# Antibody designs against a molybdopterin synthase subunit

A tryptophan, with its broad ring and hydrogen-bonding nitrogen, stands out at this site on the molybdopterin synthase catalytic subunit from Luteolibacter. The binder is an antibody Fv. All structures and binding outcomes here are computed from modelled interfaces, not measured.

Target: MHIEIHFTFESIQRPAANFPNREIGTELEFQGIVRELENGRALQGLQYEAYEPMARQVLAKHFAELAQIHPCESVIFIHRLGWVPVGEASLYIRVLSAHRGEALSFLAESVNRLKLDVPIWKQVKEP

Starting binder: VH: EVQLVESGGGLVQPGGSLRLSCAASGFTISRYVIHWVRQAPGKGLEWVAGIYLFVDFTYYADSVKGRFTISADTSKNTAYLQMNSLRAEDTAVYYCARSALKHPTILEYWGQGTLVTVSS VL: DIQMTQSPSSLSASVGDRVTITCRASQDISRNLAWYQQKPGKAPKLLISWANSLQSGVPSRFSGSGSGTDFTLTISSLQPEDFATYYCQQLKILPATFGQGTKVEIK

The two are predicted to dock like this:
């Protein structure tokens, strides 16, 4: 499985669609968008921070384990750090697979693991 | 019940070595970050080292780099601090502490510490 | 590394007093700050994370505030069991760094 993990302080740009072979039948894309209300509070944005070297290693291991359970060809993971305004993406994941079942399962488990035990966190930043 | 129990402290001459143990119970150490934090007598807290076995991640304070090695043995559910080339300023109570991987800097649980005295 | 400076280094107070301890970071740490309580001969105990979030079982007389570089721990009505040393810690990066501590003593 091809694995790309990127952190950026800039707006997320969708990666180019370069499929590794003609057996790819599914391109699944997911974006985490910062919402105006979080836990009943009105927001202007969120501050995302990470312990980036550890976060990269943990993500890489999760994707490798998930690839053994849900075989996929490629994952691209991009997380924006710093200030992310409401309406902008903080997270982008693209999964390529032959069939949709693997991609759907891989993505769902990836997001679950990201939320539980990857050292990437968010804070409300007051003016 | 989460518990951390340190052992292996004692009196050692400058330039000597000691190995500290941190025996964990109530959780699996490979799923958490284990830290060593020390406190010199009458002084504040100083972070020393951390380990996350899931990805073989280790990190050290500059004051101990090259002299101390953090490690762990999952079969014994125990972390270790190998301390070499000990100096008088290494005299302290050594605590082990646990943090969750999601927030690896928050030291939620602490052991009761083991005293290391480095003296001629 | 991020340096943490506490003030005062010690204070004397009576039961019932309002006690305030300050902590300053050498750079912006947003709300990435914890407070610990340490009693003599005991390990530190986590009181507050994320500048103002009380740990389970911590009495409501403890509160934290601040963001950026300046942070405050407040005990609204000091109790006999609150005589201890208090440490702040930045949560933003490793190595973890602590303030020098503030000893709260009975007057």
């Amino acid at each position: 499985m091809h694995i790309e993990i990127h952190f950026t302080f800039e707006s997320i740009q969708r990666p180019a669609a370069n499929f590794p072979n003609r057996e790819i039948g599914t391109e699944l894309e997911f974006q985490g968008i910062v919402r105006e209300l979080e836990n009943g509070r009105a927001l202007q944005g969120l501050q995302y921070e990470a312990y980036e070297p550890m976060a990269r290693q943990v993500l890489a291991k999760h994707f490798a384990e998930l690839a053994q359970i849900h075989p996929c060809e490629s994952v691209i993971f991009i997380h924006r750090l710093g200030w992310v305004p409401v309406g902008e993406a903080s997270l982008y994941i693209r999964v390529l697979s032959a069939h949709r079942g693997e991609a759907l399962s891989f993505l769902a488990e990836s997001v679950n693991r990201l939320k539980l035990d990857v050292p990437i966190w968010k804070q409300v930043k007051e003016p | 019940e989460v518990q951390l129990v340190e052992s292996g402290g004692g009196l050692v001459q400058p330039g000597g070595s000691l190995r500290l143990s941190c025996a964990a119970s109530g959780f699996t150490i490979s799923r958490y970050v284990i830290h060593w934090v020390r406190q010199a007598p009458g002084k504040g807290l100083e972070w020393v080292a951390g380990i996350y076995l899931f990805v073989d991640f280790t990190y050290y304070a500059d004051s101990v780099k090259g002299r101390f090695t953090i490690s762990a043995d999952t079969s014994k559910n125990t972390a270790y601090l190998q301390m070499n080339s000990l100096r008088a300023e290494d005299t302290a109570v050594y605590y082990c502490a646990r943090s969750a991987l999601k927030h690896p800097t928050i030291l939620e649980y602490w052991g009761q510490g083991t005293l290391v005295t480095v003296s001629s | 590394d991020i340096q943490m400076t506490q003030s005062p280094s010690s204070l004397s107070a009576s039961v019932g007093d309002r006690v305030t301890i300050t902590c300053r970071a050498s750079q912006d740490i947003s709300r990435n700050l914890a407070w610990y309580q340490q009693k003599p001969g005991k390990a530190p105990k986590l009181l507050i994370s994320w500048a103002n979030s009380l740990q389970s079982g911590v009495p409501s007389r403890f509160s934290g505030s601040g963001s950026g570089t300046d942070f405050t721990l407040t005990i609204s009505s000091l109790q006999p069991e609150d005589f201890a040393t208090y440490y702040c810690q930045q949560l933003k990066i490793l190595p973890a760094t602590f303030g020098q501590g503030t000893k709260v003593e009975i007057k």

Binder residues are marked HC (heavy chain) or LC (light chain), and unmarked residues are the target's. Numbering is sequential along each chain. Each design is made from the best so far, called the incumbent.

## Design 1

Problem. HC Lys102 hydrogen-bonds to the backbone of Leu114, Val118 and Ile120. LC Arg31 bonds to Gln123, and LC Asn32 to Glu49, Trp121 and Gln123. With HC Lys102 to Gln, LC Arg31 to Gly and LC Asn32 to Ile, is binding predicted to tighten?

Solution. No, it is essentially unchanged, and the incumbent stays. Those hydrogen bonds vanish, though the isoleucine rests against Glu49. A new salt bridge from HC Arg31 to Asp117 may compensate.

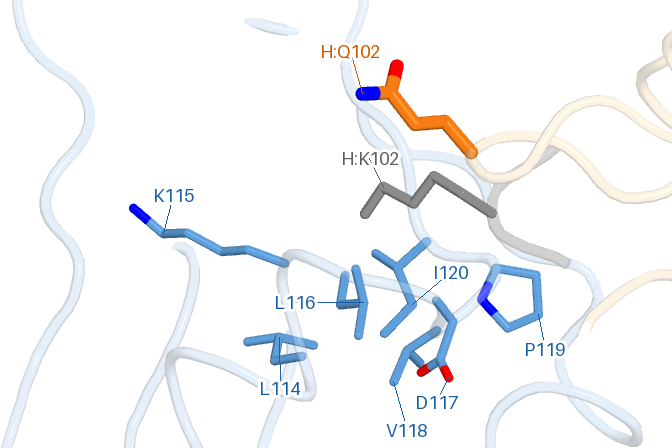
HC Lys102 to Gln beside target residues Leu114 through Ile120, with the old side chain gray, the new one orange and the target blue. The close-ups each come from a single predicted structure, whose polar contacts are dashed; some don't hold up in repeat predictions, and the text doesn't count them.

## Design 2

Problem. HC Val55 lies against Gln57, Val58 and Lys61, and HC Leu101 against Met54, Val58, Asp117 and Pro119. Which is predicted to bind more strongly, the incumbent or a design with HC Val55 to Gln and HC Leu101 to Asp?

Solution. The incumbent, by far. The variant cannot be placed reliably on the target. Both replacements put polar groups near hydrophobic surface, and the aspartate may also repel Asp117.

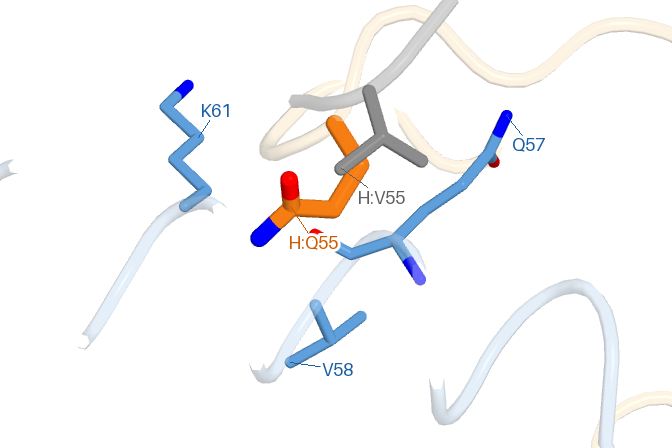
HC Val55 to Gln, with Gln57, Val58 and Lys61.

## Design 3

Problem. HC Phe54 sits against Lys61 and His62, its backbone bonding to Lys61, while HC Lys102 bonds to the target's backbone. Is predicted binding lower or higher after HC Phe54 to Gln and HC Lys102 to Asn?

Solution. Much lower, with no dependable binding position. Since Design 1 tolerates losing the lysine, the missing aromatic ring is the likelier cause.

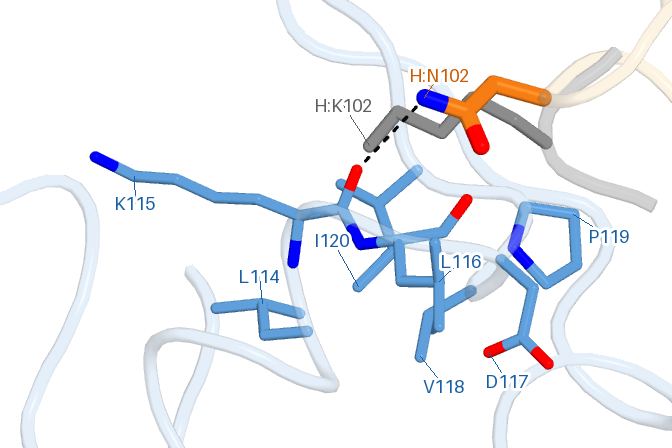
HC Lys102 to Asn, with Leu114 through Ile120.

## Design 4

Problem. HC Val55 touches the helix around Val58, HC Phe57 covers Tyr51, Pro53 and Met54, and LC Arg31 bonds through its backbone to Gln123. Do HC Val55 to Gln, HC Phe57 to Arg and LC Arg31 to Asn tighten predicted binding?

Solution. No, it is far weaker, and the variant's placement is uncertain. Arginine probably suits that largely nonpolar patch poorly, but the recurring glutamine is also suspect.

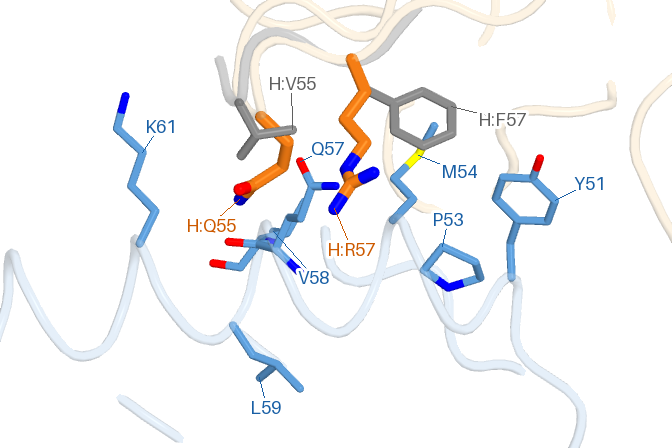
HC Val55 to Gln and HC Phe57 to Arg, overlaid on the incumbent's pose near Tyr51, Met54, Val58 and Lys61.

## Design 5

Problem. HC Phe54 and HC Val55 meet the helix around Lys61, and LC Asn32 bonds to Glu49, Trp121 and Gln123. Rank HC Phe54 to Tyr, HC Val55 to Gln and LC Asn32 to Arg against the incumbent.

Solution. The incumbent is predicted to be far stronger, and no convincing arrangement emerges for the variant. The glutamine or an oversized arginine could be responsible, so this says little about tyrosine.

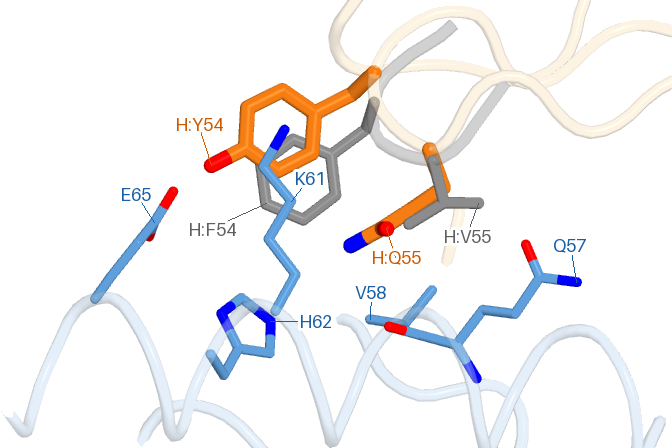
HC Val55 to Gln and HC Phe54 to Tyr, overlaid on the incumbent's pose near Val58, Lys61, His62 and Glu65.

## Design 6

Problem. HC Lys102 bonds to backbone groups of Leu114, Val118 and Ile120, and HC His103 leans on Trp121. Is predicted binding lower or higher after HC Lys102 to Arg and HC His103 to Trp?

Solution. Neither, so the incumbent remains. Arginine bonds to the backbone of Lys115 and Ile120 and touches Asp117, while tryptophan still meets Trp121. The larger residues seem to do much the same jobs.

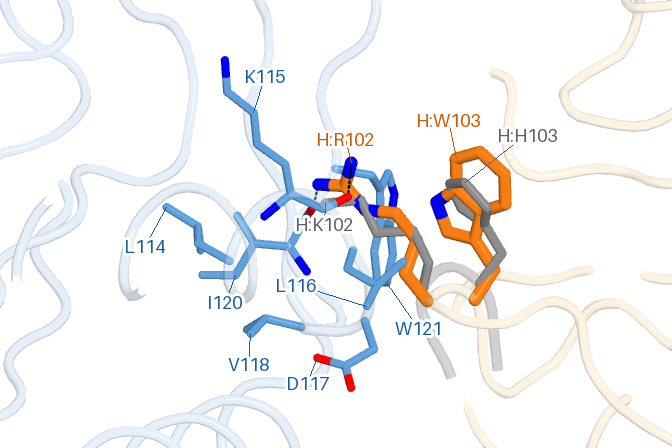
HC Lys102 to Arg and HC His103 to Trp, with Lys115, Asp117, Ile120 and Trp121.

## Design 7

Problem. HC Val55 contacts Gln57, Val58 and Lys61, and HC Pro104 fits against Met54 and Pro119. Is a design with HC Val55 to Gln and HC Pro104 to Asn expected to bind more tightly?

Solution. No, far more weakly, and its position cannot be trusted. Removing proline may loosen the loop and sacrifice hydrophobic contact. Every design with this glutamine fares badly, although none tests it alone.

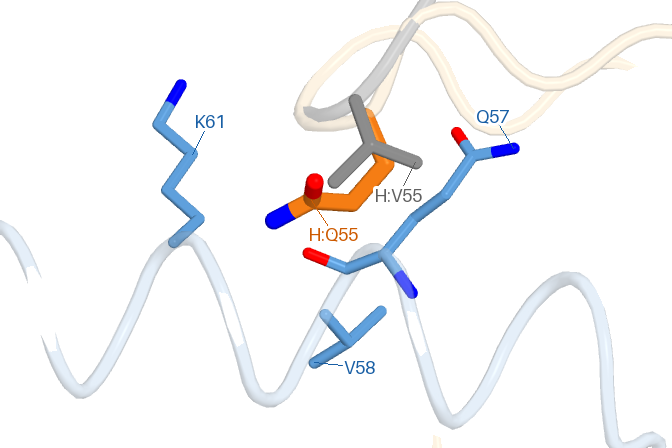
HC Val55 to Gln, overlaid on the incumbent's pose near Gln57, Val58 and Lys61.

## Design 8

Problem. LC Ser30 hydrogen-bonds to Glu49, and LC Leu94 touches Tyr51. Which should bind more strongly, the incumbent or a design with LC Ser30 to Asn and LC Leu94 to Phe?

Solution. The variant is predicted to be stronger and becomes the incumbent. Asparagine keeps the bond and also nestles against Glu49, while phenylalanine reaches Met54 as well as Tyr51. Either may help by covering more surface without giving up the existing chemistry.

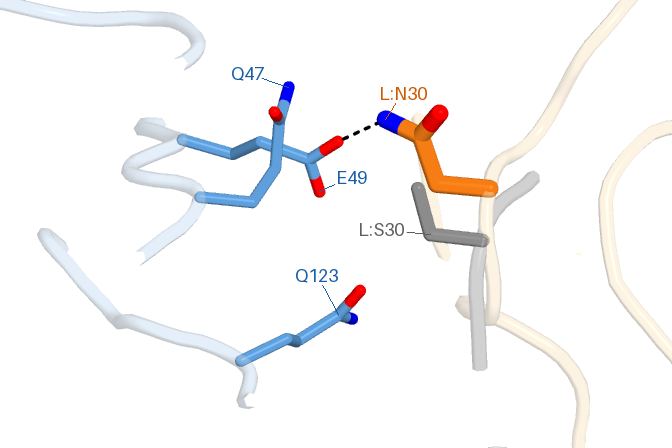
LC Ser30 to Asn, with Gln47, Glu49 and Gln123.

## Design 9

Problem. LC Arg31 now bonds to the backbone of Val124, and the backbone of LC Leu91 bonds to Tyr51. Is predicted binding lower or higher after LC Arg31 to His and LC Leu91 to Phe?

Solution. Essentially the same, and neither replacement is kept. Histidine bonds to Gln123 instead, and LC Lys92 gains a salt bridge with Glu49. The bond to Tyr51 survives, plausibly because it uses the binder's backbone.

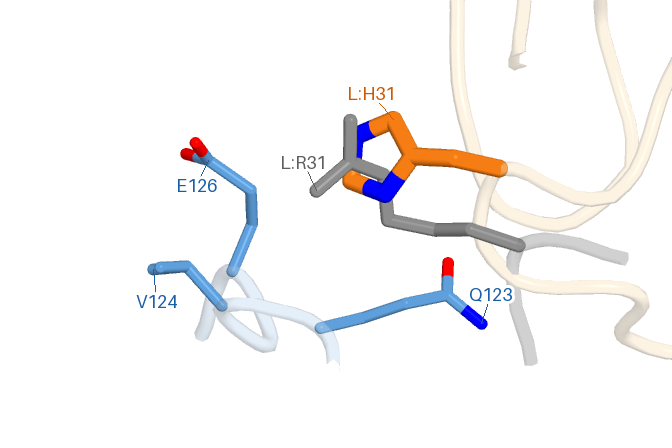
LC Arg31 to His, with Gln123, Val124 and Glu126.

## Design 10

Problem. HC Val55 touches Gln57 and Val58. HC His103 and LC Trp50 both meet Trp121, the latter also reaching Gln123. Do HC Val55 to His, HC His103 to Leu and LC Trp50 to Met tighten predicted binding?

Solution. No, it weakens. The new histidine contacts Val58, Lys61 and His62, apparently displacing HC Phe54 from the last two. Leucine and methionine still touch Trp121, but losing the rings there may also cost something.

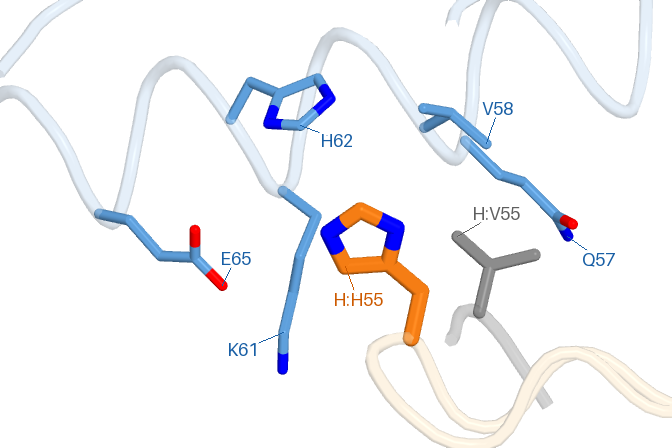
HC Val55 to His, with Gln57, Val58, Lys61, His62 and Glu65.

## Design 11

Problem. HC Tyr52 rests on Met54 and Val58, and HC Phe54 on Val58, Lys61 and His62. Rank HC Tyr52 to His and HC Phe54 to Tyr against the incumbent.

Solution. The variant appears stronger in the model, and both replacements carry forward. Histidine preserves the old contacts. The new tyrosine retains the ring's contacts and adds hydrogen bonds to His62 and Glu65. Its hydroxyl is the likely benefit, though the replacements are not separated.

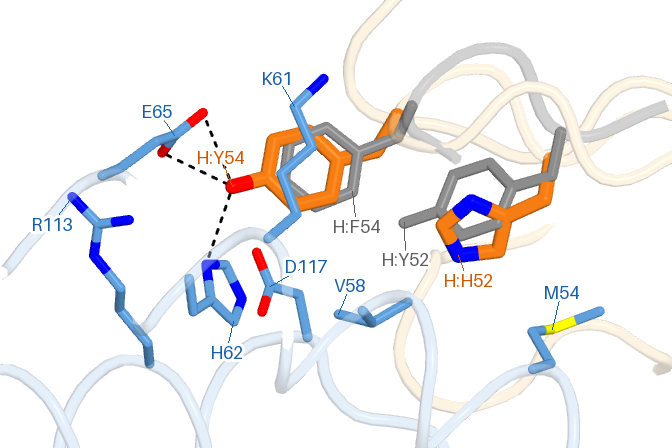
HC Phe54 to Tyr and HC Tyr52 to His, with Met54, Val58, Lys61, His62 and Glu65.

## Design 12

Problem. HC Tyr54 spans Val58, Lys61, His62 and Glu65, while LC Asn32 bonds to Glu49, Trp121 and Gln123. Is predicted binding lower or higher after HC Tyr54 to Ile and LC Asn32 to Leu?

Solution. Lower. Isoleucine holds only Lys61, and leucine touches Glu49 and Trp121 without bonding. Design 1 tolerates a nonpolar residue at LC 32, so losing tyrosine probably matters more.

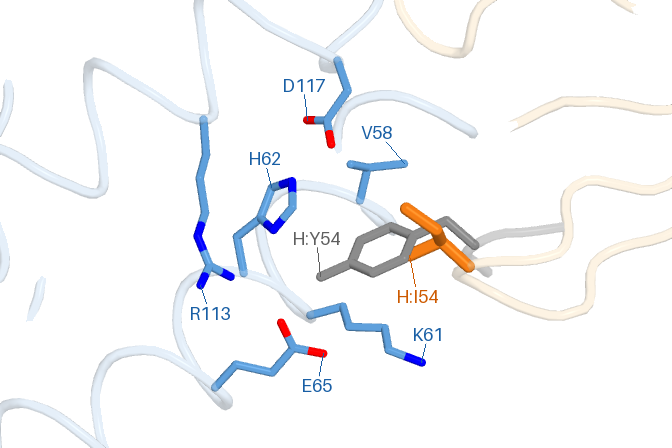
HC Tyr54 to Ile, with Val58, Lys61, His62 and Glu65.

## Design 13

Problem. LC Asn52 has no lasting contact with the target, and LC Ile93 only grazes Tyr51. Do LC Asn52 to Ser and LC Ile93 to Glu tighten predicted binding?

Solution. No, it is essentially unchanged, and the incumbent stands. Serine stays clear of the target and glutamate merely brushes Tyr51, suggesting that both positions are peripheral.

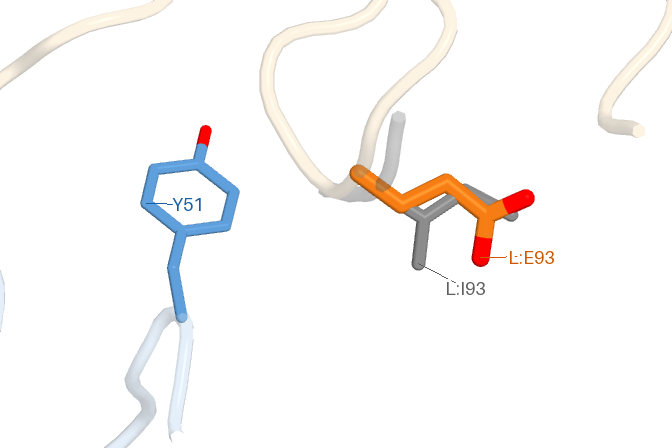
LC Ile93 to Glu, with Tyr51.

## Design 14

Problem. HC Tyr54 lies along the helix from Val58 to Glu65, HC Phe57 covers Pro53, Met54 and Gln57, and LC Leu91 bonds through its backbone to Tyr51. Rank HC Tyr54 to Thr, HC Phe57 to Val and LC Leu91 to Phe against the incumbent.

Solution. The incumbent is predicted to bind far more strongly. Threonine loses hold of the target and valine reaches only Gln57. The LC replacement is tolerated in Design 9, which points to the lost HC rings.

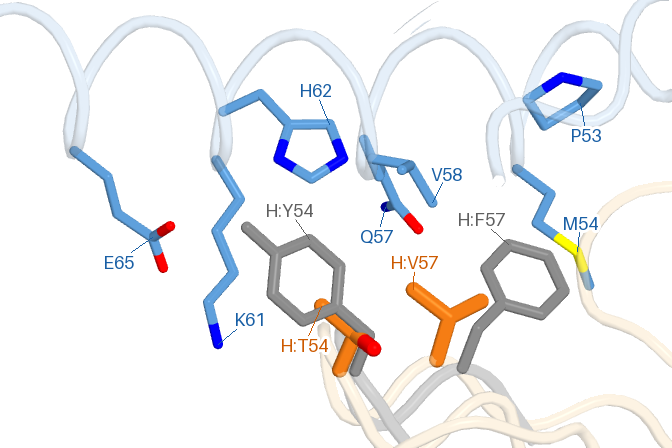
HC Tyr54 to Thr and HC Phe57 to Val, with Pro53, Met54, Gln57, His62 and Glu65.

## Design 15

Problem. HC Tyr54 hydrogen-bonds to Lys61, His62 and Glu65, and LC Asn32 to Glu49, Trp121 and Gln123. Is predicted binding lower or higher after HC Tyr54 to Asn and LC Asn32 to Gln?

Solution. Much lower. The new asparagine engages only Lys61. Glutamine still bonds to Glu49 but merely touches Trp121. Polarity at HC 54 seems insufficient without the ring's reach.

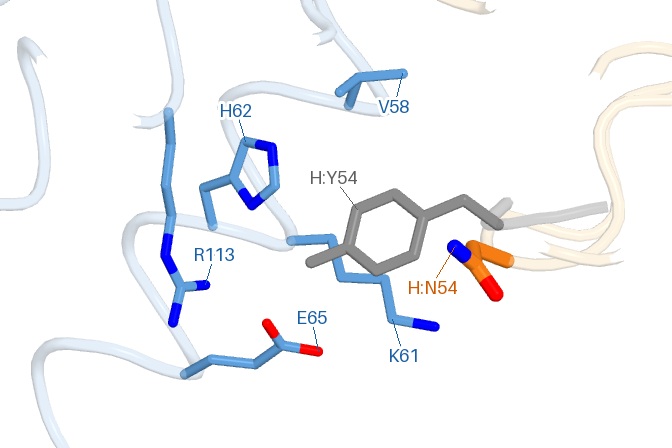
HC Tyr54 to Asn, with Val58, Lys61, His62 and Glu65.

## Design 16

Problem. HC Leu101 now touches just Asp117, HC His103 meets Trp121, and the backbone of LC Leu91 bonds to Tyr51. Do HC Leu101 to Arg, HC His103 to Tyr and LC Leu91 to Thr tighten predicted binding?

Solution. Yes, and this design becomes the incumbent. Arginine forms a salt bridge with Asp117, taking over from HC Arg31. Tyrosine stays against Trp121, while threonine loses the bond to Tyr51. Charge pairing is a plausible reason, consistent with the poor showing of aspartate in Design 2, but no replacement is isolated.

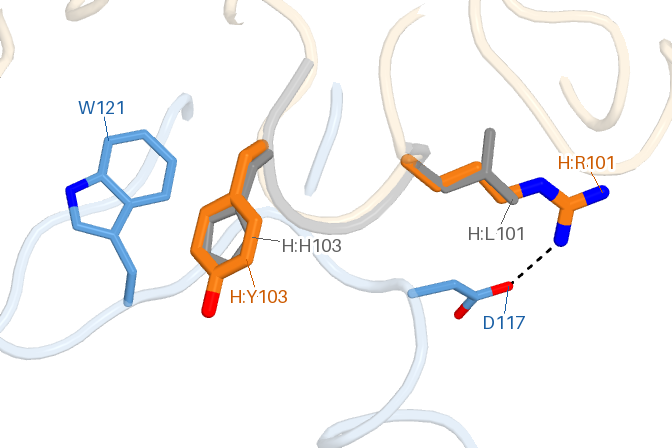
HC Leu101 to Arg and HC His103 to Tyr, with Asp117 and Trp121.

## Design 17

Problem. HC His52 contacts Met54 and Val58, and LC Ile93 now rests on Tyr51. Rank HC His52 to Asn and LC Ile93 to Glu against the incumbent.

Solution. Their predicted binding looks equivalent, so the incumbent stays. Asparagine keeps only Met54, and glutamate still touches Tyr51. A new contact between HC Val33 and Met54 may offset the loss.

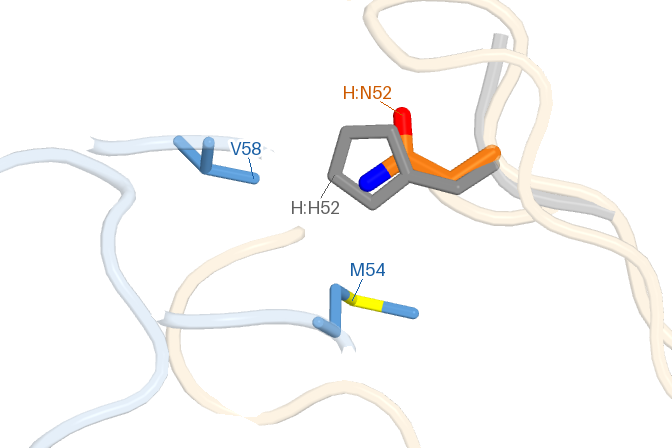
HC His52 to Asn, with Met54 and Val58.

## What the target asks of a binder

Design 16, which includes the replacements from Designs 8 and 11, is the best overall. It is predicted to bind far better than the starting antibody, with a confidently modelled interface.

Final binder: VH: EVQLVESGGGLVQPGGSLRLSCAASGFTISRYVIHWVRQAPGKGLEWVAGIHLYVDFTYYADSVKGRFTISADTSKNTAYLQMNSLRAEDTAVYYCARSARKYPTILEYWGQGTLVTVSS VL: DIQMTQSPSSLSASVGDRVTITCRASQDINRNLAWYQQKPGKAPKLLISWANSLQSGVPSRFSGSGSGTDFTLTISSLQPEDFATYYCQQTKIFPATFGQGTKVEIK

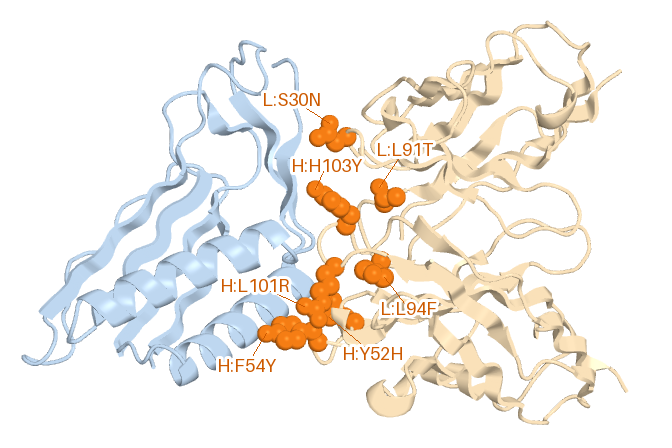
The final complex, with the target pale blue, the binder pale orange and side chains that differ from the start as orange spheres.

Along the target's helix, the predictions favor tyrosine at HC 54, reaching His62 and Glu65, with a compact valine beside it at HC 55. Around Tyr51 and Met54, they favor nonpolar cover from phenylalanines at HC 57 and LC 94 and proline at HC 104.

Near Asp117, the preferred design offers a positive charge at HC 101, with HC Lys102 bonding to nearby backbone. It sets aromatic rings at HC 103 and LC 50 against Trp121, and asparagines at LC 30 and LC 32 against Glu49. HC 52, HC 102, LC 31, LC 52 and LC 93 appear more forgiving.

The predictions disfavor losing the rings at HC 54 or HC 57, larger polar residues at HC 55, and an acid facing Asp117. Because every design combines replacements, each of these preferences remains an inference.